# Nanobody replacements against ribonuclease P protein component 2

A tryptophan set in a helix, with its broad indole ring, is the most distinctive residue of the site considered here. The target is ribonuclease P protein component 2 from Candidatus Nanohaloarchaea, and the binder is a nanobody of 125 residues. All structures and outcomes are computed rather than measured, each effect coming from a comparison of predicted interfaces.

Target sequence: MKRKIPAERKSQRYIKFKIHSNTDHSLSDIVEEFWSAVHSYMGSKDASQAEPWLIANKFSRQNQEGVIRVNRDFEDDLRTSLILIDKVQGEDAFLSTQDVSGTLRKLD

Starting binder sequence: QVQLQESGGGLVQAGGSLRLSCAASGHIFSINDIGWFRQAPGKEREFVGAIKWRDGSTSYADSVKDRFTISRDNAKNTVYLEMNNLKPEDTAVYYCAALLALDVDPRTKEYYSYWGQGTQVTVSS

Predicted starting complex, target first:
Amino acid sequence: MKRKIPAERKSQRYIKFKIHSNTDHSLSDIVEEFWSAVHSYMGSKDASQAEPWLIANKFSRQNQEGVIRVNRDFEDDLRTSLILIDKVQGEDAFLSTQDVSGTLRKLD
Amino acid sequence: QVQLQESGGGLVQAGGSLRLSCAASGHIFSINDIGWFRQAPGKEREFVGAIKWRDGSTSYADSVKDRFTISRDNAKNTVYLEMNNLKPEDTAVYYCAALLALDVDPRTKEYYSYWGQGTQVTVSS
């Protein structure tokens, strides 16, 4: 089998995450670390196939929570990429992931 | 990881035209929008316009929308800001910026992760 992409639209996964740090970080702060971690773990080829995107309107600076969309086949690679984050803007931080959903909707 | 470089600034007479370029390099597949902003001395950086990287759709600040046009050249990974009928109040340092998240208002400068160094545009009477 040459390509594993199915004839129908690829399934998406929505992963809720929380930032644990001594500083309340902005979306732009975590976006930089997110893309850096994704590229470091997956490389550019796999990252482009994974299509990982932070969903800006689901980011809460007050709660330090957000949502990432990713193609289903790359969910585990994405989770591993996020585990590698240990700083945001030079300050100690780590991310925890919780809910995973096949559709974007209000998460708990 | 994304580097942006503006060029094309300079001195121009009122009523004239200028085209600015924003060359993107690095991890450009992560770009959702390229925005143009400007900052006059002593003022806050203000939105000028933006283009979506993938589909080329554009939006503009009201003060420029009949005079400025944003386009891109995908082969060169370059976005252009075509400025026509320039006025002295258009004098500013112009910056391009990259927005790397989905579902965000491109007018909001705080959502942009990478910024160029800026290029000076001076419009004389």
């Amino acid at each position: 089998m040459k390509r594993k992409i199915p004839a129908e639209r690829k399934s998406q996964r929505y992963i809720k995450f929380k930032i644990h740090s001594n500083t309340d970080h902005s979306l732009s702060d975590i976006v930089e670390e997110f893309w850096s971690a994704v590229h470091s773990y997956m490389g550019s080829k796999d990252a482009s196939q994974a299509e990982p995107w932070l969903i800006a309107n689901k980011f809460s600076r007050q709660n330090q929570e957000g949502v990432i969309r990713v193609n289903r086949d790359f969910e585990d690679d994405l989770r591993t990429s996020l585990i590698l984050i240990d700083k945001v803007q030079g300050e100690d931080a780590f991310l925890s992931t919780q809910d995973v959903s096949g559709t974007l909707r209000k998460l708990d | 990881q994304v580097q942006l470089q503006e060029s094309g600034g300079g001195l121009v007479q009122a009523g004239g035209s200028l085209r600015l370029s924003c060359a993107a390099s690095g991890h450009i597949f992560s770009i959702n929008d390229i925005g143009w902003f400007r900052q006059a001395p002593g003022k806050e950086r203000e939105f000028v316009g933006a283009i979506k990287w993938r589909d080329g759709s554009t939006s503009y600040a009201d003060s420029v929308k009949d005079r400025f046009t944003i386009s891109r050249d995908n082969a060169k990974n370059t976005v252009y800001l075509e400025m026509n009928n320039l006025k002295p109040e258009d004098t500013a340092v112009y910056y391009c910026a990259a927005l790397l998240a989905l579902d965000v208002d491109p007018r909001t400068k705080e959502y942009y992760s990478y910024w160029g160094q800026g290029t000076q545009v001076t419009v004389s009477s």

Numbering is sequential along each chain and follows no antibody scheme. Each design is made from the running best, initially the starting binder, and succeeds it only if predicted to bind better.

## Design 1: S30L

When S30L is modeled, the complex with the target is destabilized. The replacement exchanges a small hydroxyl side chain in CDR1 for a larger, nonpolar one. Neither this design nor the starting binder can be placed reliably on the target, so no contacts explain the difference.

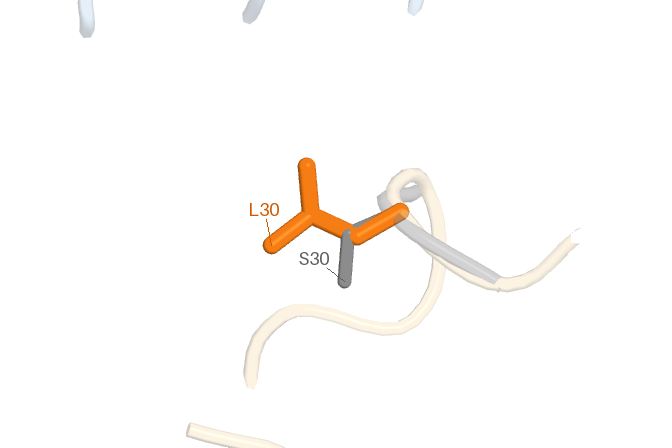
S30L, with the old binder laid onto the new pose, the old side chain gray and the new one orange; target residues, blue in the close-ups, are too distant to be drawn here. These views use one predicted model apiece and draw its polar contacts as dashes; some don't hold up in repeat predictions, and the text doesn't count them.

## Design 2: L102I

Adding L102I to the binder should make binding tighter. The nanobody now adopts a defined pose, in which Ile102 of CDR3 lies against target Trp53 and Ile55 and forms main-chain hydrogen bonds with the backbone of target Leu54 and Ala56. Isoleucine branches at its β-carbon and favors an extended backbone, which may suit this strand-like pairing better than leucine does. L102I is carried forward.

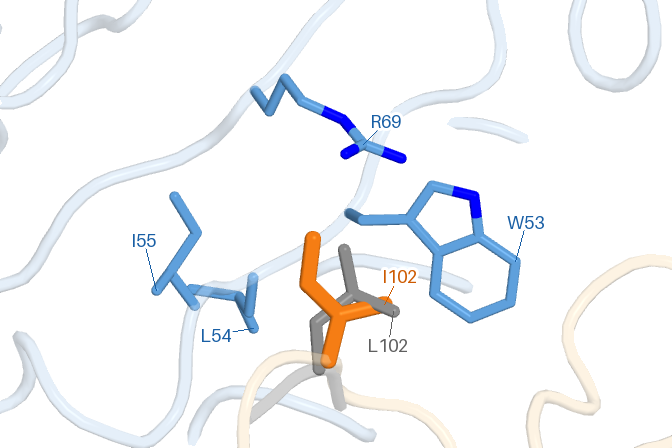
L102I with target Trp53, Leu54, Ile55 and Arg69.

## Design 3: I31V and D103Q

The I31V/D103Q mutant should bind the target less avidly than the running best. Beforehand, Ile31 of CDR1 only grazes target Trp53, while Asp103 of CDR3 rests on target Ile55 and makes a backbone hydrogen bond to Asn57. With one side chain shortened and the other lengthened and neutralized, the pose becomes uncertain, and the two effects cannot be separated.

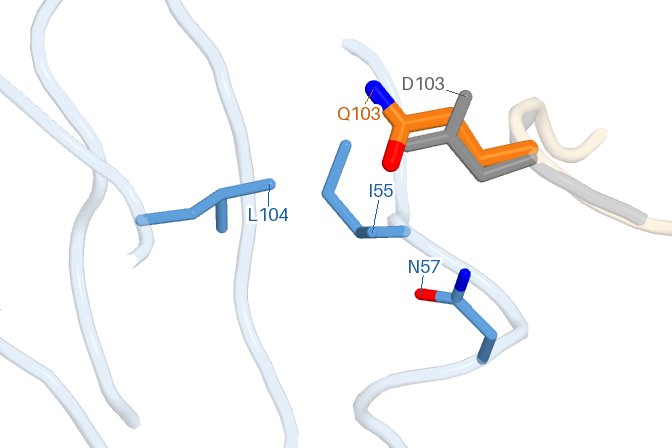
D103Q with target Ile55, Asn57 and Leu104.

## Design 4: L100P and I102L

Variant L100P/I102L shows a predicted loss in affinity. In the running best, Leu100 of CDR3 sits against target Val31 and Trp35, the helical tryptophan, and makes a backbone hydrogen bond to the latter. The variant has no reliable placement. Proline may distort the loop, but the return to Leu102 could by itself account for the lost pose.

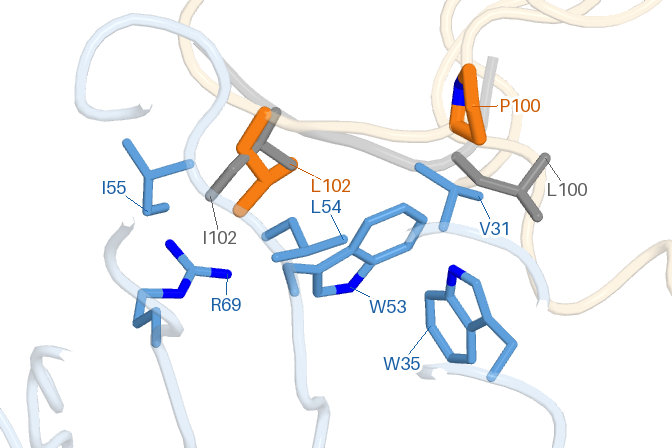
I102L and L100P with target Val31, Trp35, Trp53, Leu54, Ile55 and Arg69.

## Design 5: F29Q and D103H

When F29Q and D103H are modeled, the complex is strongly destabilized. Phe29 of CDR1 ordinarily covers target His39, Ser44 and Ala47, but the variant settles into no clear pose. Losing that aromatic ring may be costly, as may putting an imidazole in place of the binder's aspartate beside target Ile55.

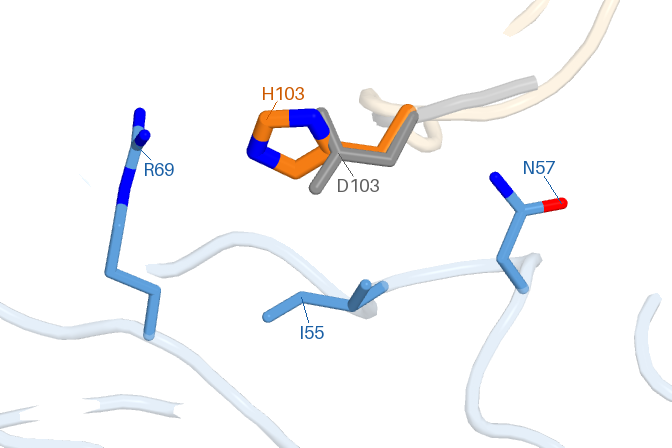
D103H with target Ile55, Asn57 and Arg69, the variant laid onto the earlier design's pose.

## Design 6: S30F, L100P and D103W

Adding S30F, L100P and D103W should make binding much weaker. Binder Ser30 and Leu100 both touch target Trp35 in the running best, and Asp103 touches target Ile55. No dependable pose remains after the replacements. Two bulky rings and a proline could crowd the interface or reshape CDR3, though their individual shares are unknown.

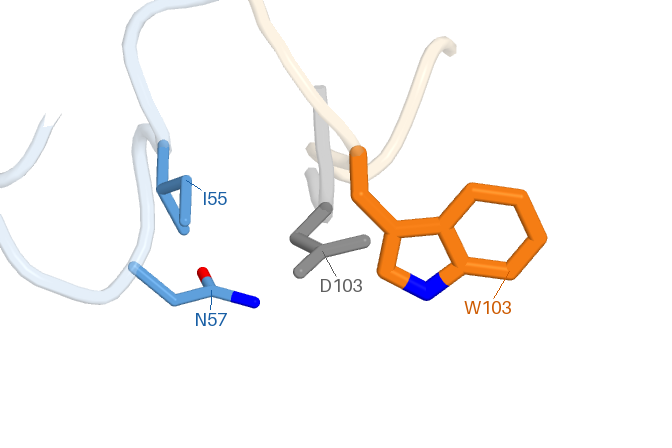
D103W with target Ile55 and Asn57, the variant laid onto the earlier design's pose.

## Design 7: F29H, S30W and D103Q

The F29H/S30W/D103Q mutant should bind less avidly than the running best. Binder Trp30 keeps the contact with target Trp35 and adds packing and a hydrogen bond with His39, while binder Gln103 stays on target Ile55 and pairs with the Asn57 backbone. However, binder His29 only brushes target His39 and leaves Ser44 and Ala47, and binder His27 loses its packing on target His39. The gains at position 30 apparently fail to repay these losses elsewhere in CDR1.

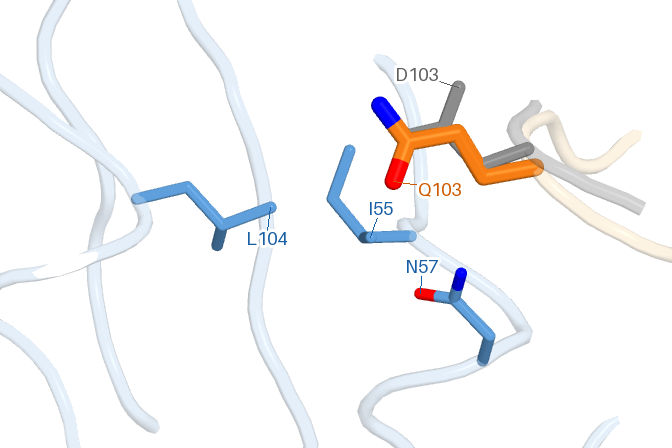
D103Q beside target Ile55, Asn57 and Leu104.

## Design 8: I102N, D103N and Y114Q

Variant I102N/D103N/Y114Q shows a large predicted loss in affinity. Amides take the place of three CDR3 side chains: Ile102 on target Trp53 and Ile55, Asp103 on target Ile55, and Tyr114 on target Glu32. The binder's position becomes indeterminate. Loss of nonpolar packing at position 102 is a plausible contributor, although this design does not isolate it.

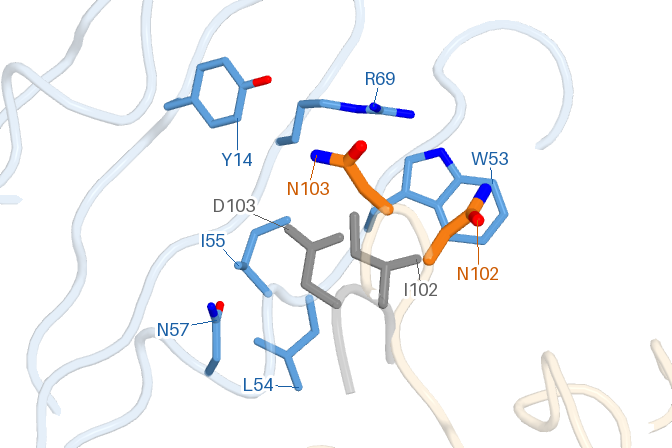
I102N and D103N with target Tyr14, Trp53, Leu54, Ile55, Asn57 and Arg69.

## Design 9: I102Y

When I102Y is modeled, the complex is greatly destabilized. The packing and backbone pairing of binder Ile102 along target Trp53 to Ala56 give way to an unresolved pose. Since leucine also fails to support a pose, this spot probably selects for shape as well as nonpolar surface, and a long aromatic side chain seems to fit poorly.

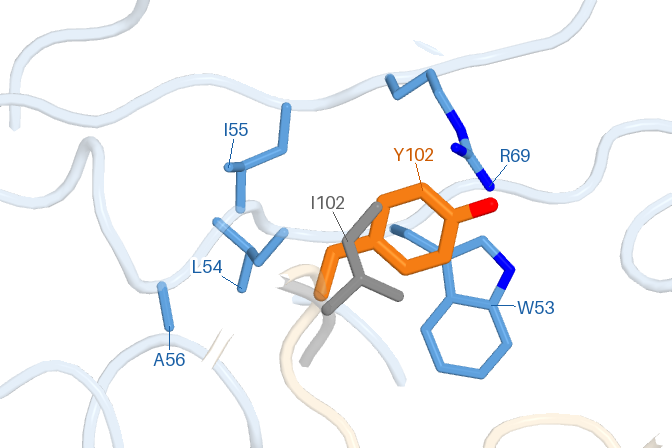
I102Y with target Trp53, Leu54, Ile55, Ala56 and Arg69, the variant laid onto the earlier design's pose.

## Design 10: L100Q and R107S

Adding L100Q and R107S should make binding tighter. Binder Gln100 reproduces the leucine's packing against target Val31 and Trp35, along with the backbone hydrogen bond. Position 107, also in CDR3, loses a positive charge but has no lasting contact with the target as either residue. These contacts do not explain the gain. Both replacements are carried forward.

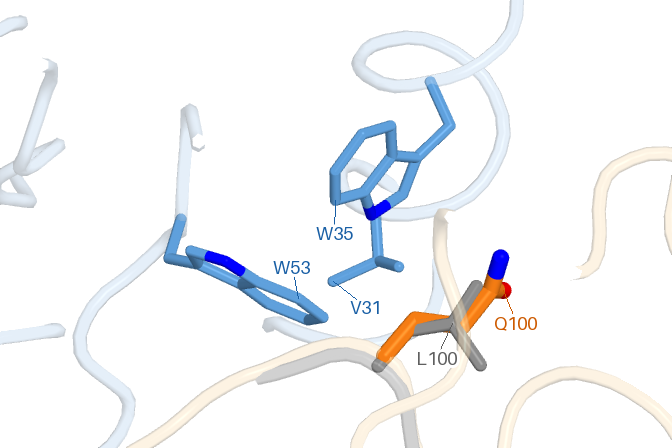
L100Q with target Val31, Trp35 and Trp53.

## Design 11: S30H and I102V

The S30H/I102V mutant should bind far less avidly than the running best. Binder Val102 retains the backbone pairing and the packing on target Trp53 and Ile55, but lacks the contact that Ile102 now makes with target Arg69. Binder His30 stays on target Trp35 and gains packing and a hydrogen bond with His39. Meanwhile, binder Phe29 parts from target Trp35 and Ala47, and binder Gln100 loses its hydrogen bond to Trp35. A disturbed CDR1, the shorter side chain at 102, or both may be responsible.

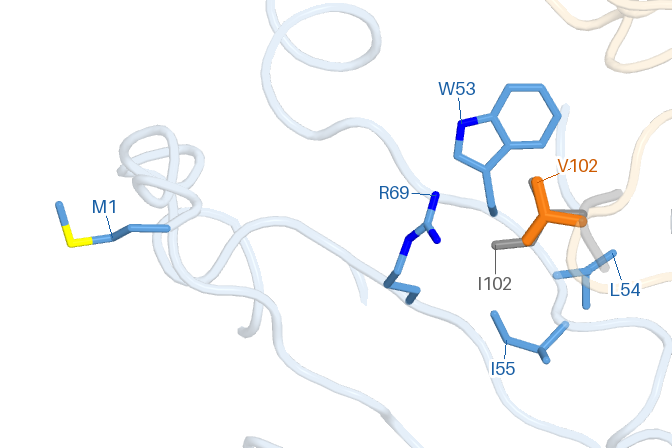
I102V with target Met1, Trp53, Leu54, Ile55 and Arg69.

## Design 12: A101V

Variant A101V shows a large predicted gain in affinity. Ala101 of CDR3 touches target Leu54, whereas valine reaches target Leu27 and Ala56. Its two extra methyl groups probably fill nonpolar space between the target's helix and loop, and its β-branch may steady the extended backbone next to binder Ile102. A101V is carried forward.

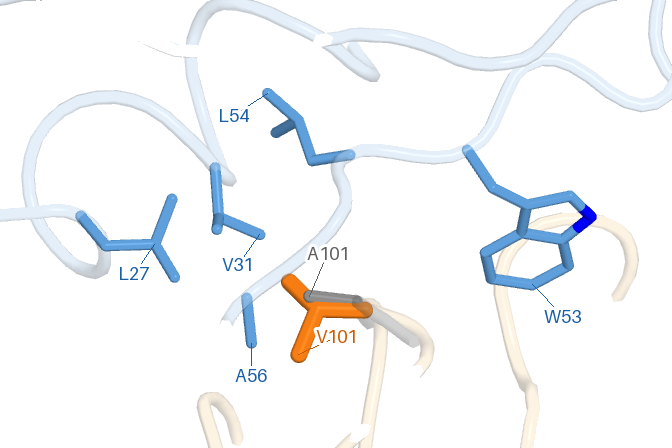
A101V with target Leu27, Val31, Trp53, Leu54 and Ala56.

## Design 13: F29Y, Q100L and V104A

When F29Y, Q100L and V104A are modeled, the complex is stabilized. Binder Tyr29 keeps the phenylalanine's contacts with target Trp35, Ser44 and Ala47, adds Ser48, and exchanges packing on His39 for a hydrogen bond. In CDR3, Leu100 makes the same contacts as glutamine, and Ala104 largely withdraws from target Ala56. The new hydroxyl is an attractive explanation, but its effect is not isolated. All three replacements are carried forward.

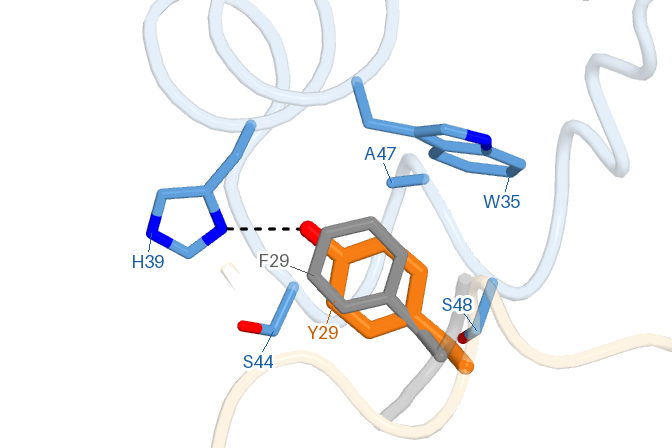
F29Y with target Trp35, His39, Ser44, Ala47 and Ser48.

## Design 14: I31Q and A104V

Adding I31Q and A104V should make binding much weaker. Binder Val104 regains its packing on target Ala56. Binder Gln31 skims target Ser48, Glu51 and Trp53, where isoleucine skims only Trp53. Nearby, binder His27 loses its packing on target His39, and Tyr29 loses both its hydrogen bond to that histidine and its contact with target Ser44. Ile31 may therefore help shape CDR1 despite having little contact of its own.

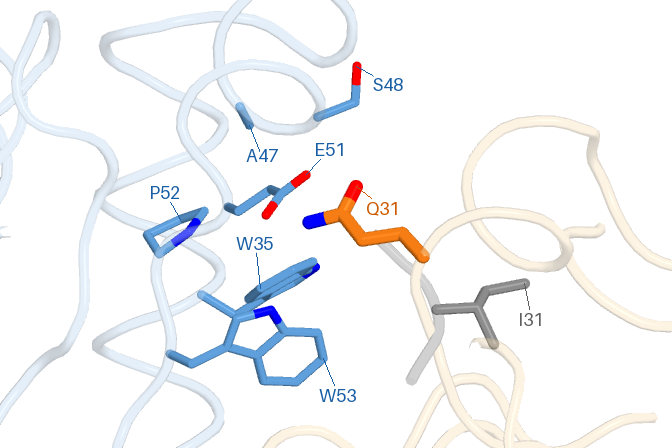
I31Q with target Trp35, Ala47, Ser48, Glu51, Pro52 and Trp53, the old binder laid onto the new pose.

## Design 15: Y29D, S30L and E110N

The Y29D/S30L/E110N mutant should bind less avidly than the running best. Binder Asp29 holds none of the tyrosine's contacts, His27 stops packing on target His39, and Leu100 loses its hold on target Trp35. In exchange, binder Leu30 spans target Trp35 and His39, and binder Ser113 meets target Val31. Asn110 of CDR3 also makes a backbone hydrogen bond to target Ser28, which the glutamate scarcely reaches. These additions seem too little to offset the lost ring and its neighboring contacts.

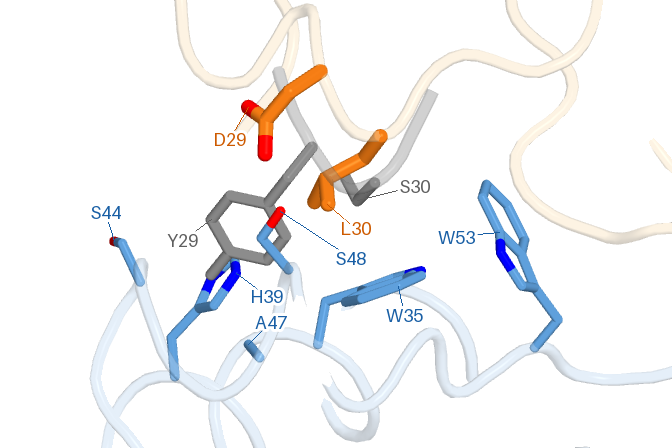
Y29D and S30L with target Trp35, His39, Ser44, Ala47, Ser48 and Trp53.

## Design 16: Y29F and N32D

Variant Y29F/N32D shows a predicted loss in affinity. Binder Phe29 touches only target His39, without the tyrosine's hydrogen bond or wider packing, and binder Tyr111 loses contact with target Leu27. Asp32 of CDR1 lies against target Trp53 just as asparagine does. The result is consistent with a useful hydroxyl at position 29, although the new negative charge may also contribute.

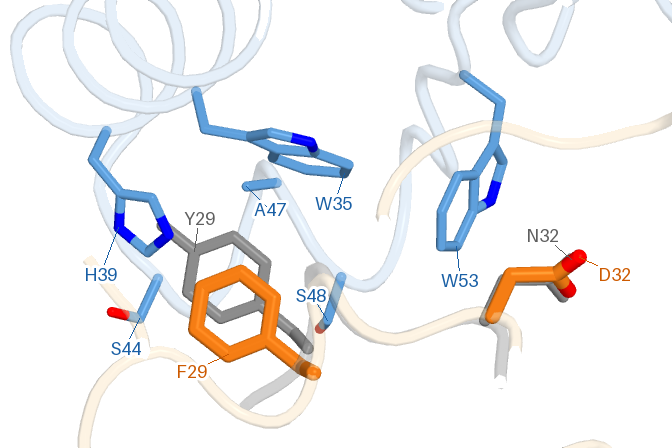
Y29F and N32D with target Trp35, His39, Ser44, Ala47, Ser48 and Trp53.

## The binder with F29Y, A101V, L102I, V104A and R107S

Design 13 is the best overall. Its interface is modeled with confidence, and it is predicted to bind far better than the starting nanobody.

Final binder sequence: QVQLQESGGGLVQAGGSLRLSCAASGHIYSINDIGWFRQAPGKEREFVGAIKWRDGSTSYADSVKDRFTISRDNAKNTVYLEMNNLKPEDTAVYYCAALLVIDADPSTKEYYSYWGQGTQVTVSS

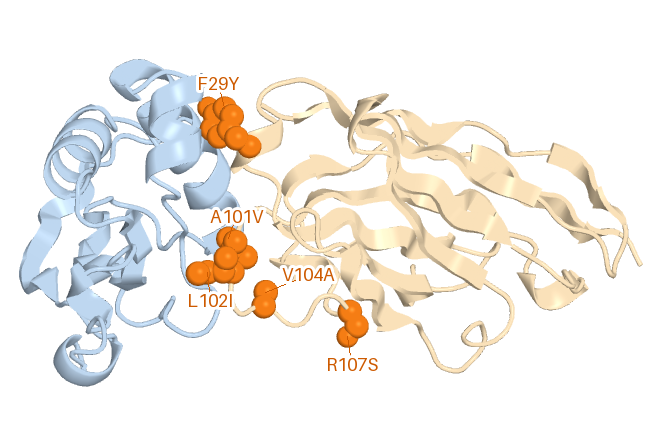
The whole final complex, with the target pale blue, the binder pale orange and the side chains that differ from the start as orange spheres.

The predictions favor a CDR3 that pairs its backbone with target Leu54 and Ala56 and presents two β-branched, nonpolar side chains. Binder Val101 contacts target Leu27, Leu54 and Ala56 in the final complex, while binder Ile102 contacts target Trp53, Ile55 and Arg69. Each is supported by a single replacement, making these the firmest preferences. Binder position 100 accepts leucine or glutamine against target Val31 and Trp35. Binder Asp103, Tyr111 and Tyr114 extend the interface to target Ile55, to Leu27 and Ala56, and to Glu32, respectively.

In CDR1, the predictions favor a six-membered aromatic ring at position 29, probably best as tyrosine, which covers target Trp35, Ser44, Ala47 and Ser48 and hydrogen-bonds to His39. Around it, the best binder keeps His27 on target His39, a small Ser30 on target Trp35, Asn32 on target Trp53, and Ile31 as a possible support for the loop.

The predictions disfavor leucine and tyrosine at binder position 102. On the weaker evidence of combined replacements, they also disfavor valine or asparagine there, proline at 100, glutamine, histidine or aspartate at 29, larger residues at 30, and changes to Ile31 or Asp103. Preserving the existing contacts around target Trp35 and His39 is consistently predicted to serve better than adding new ones at their expense.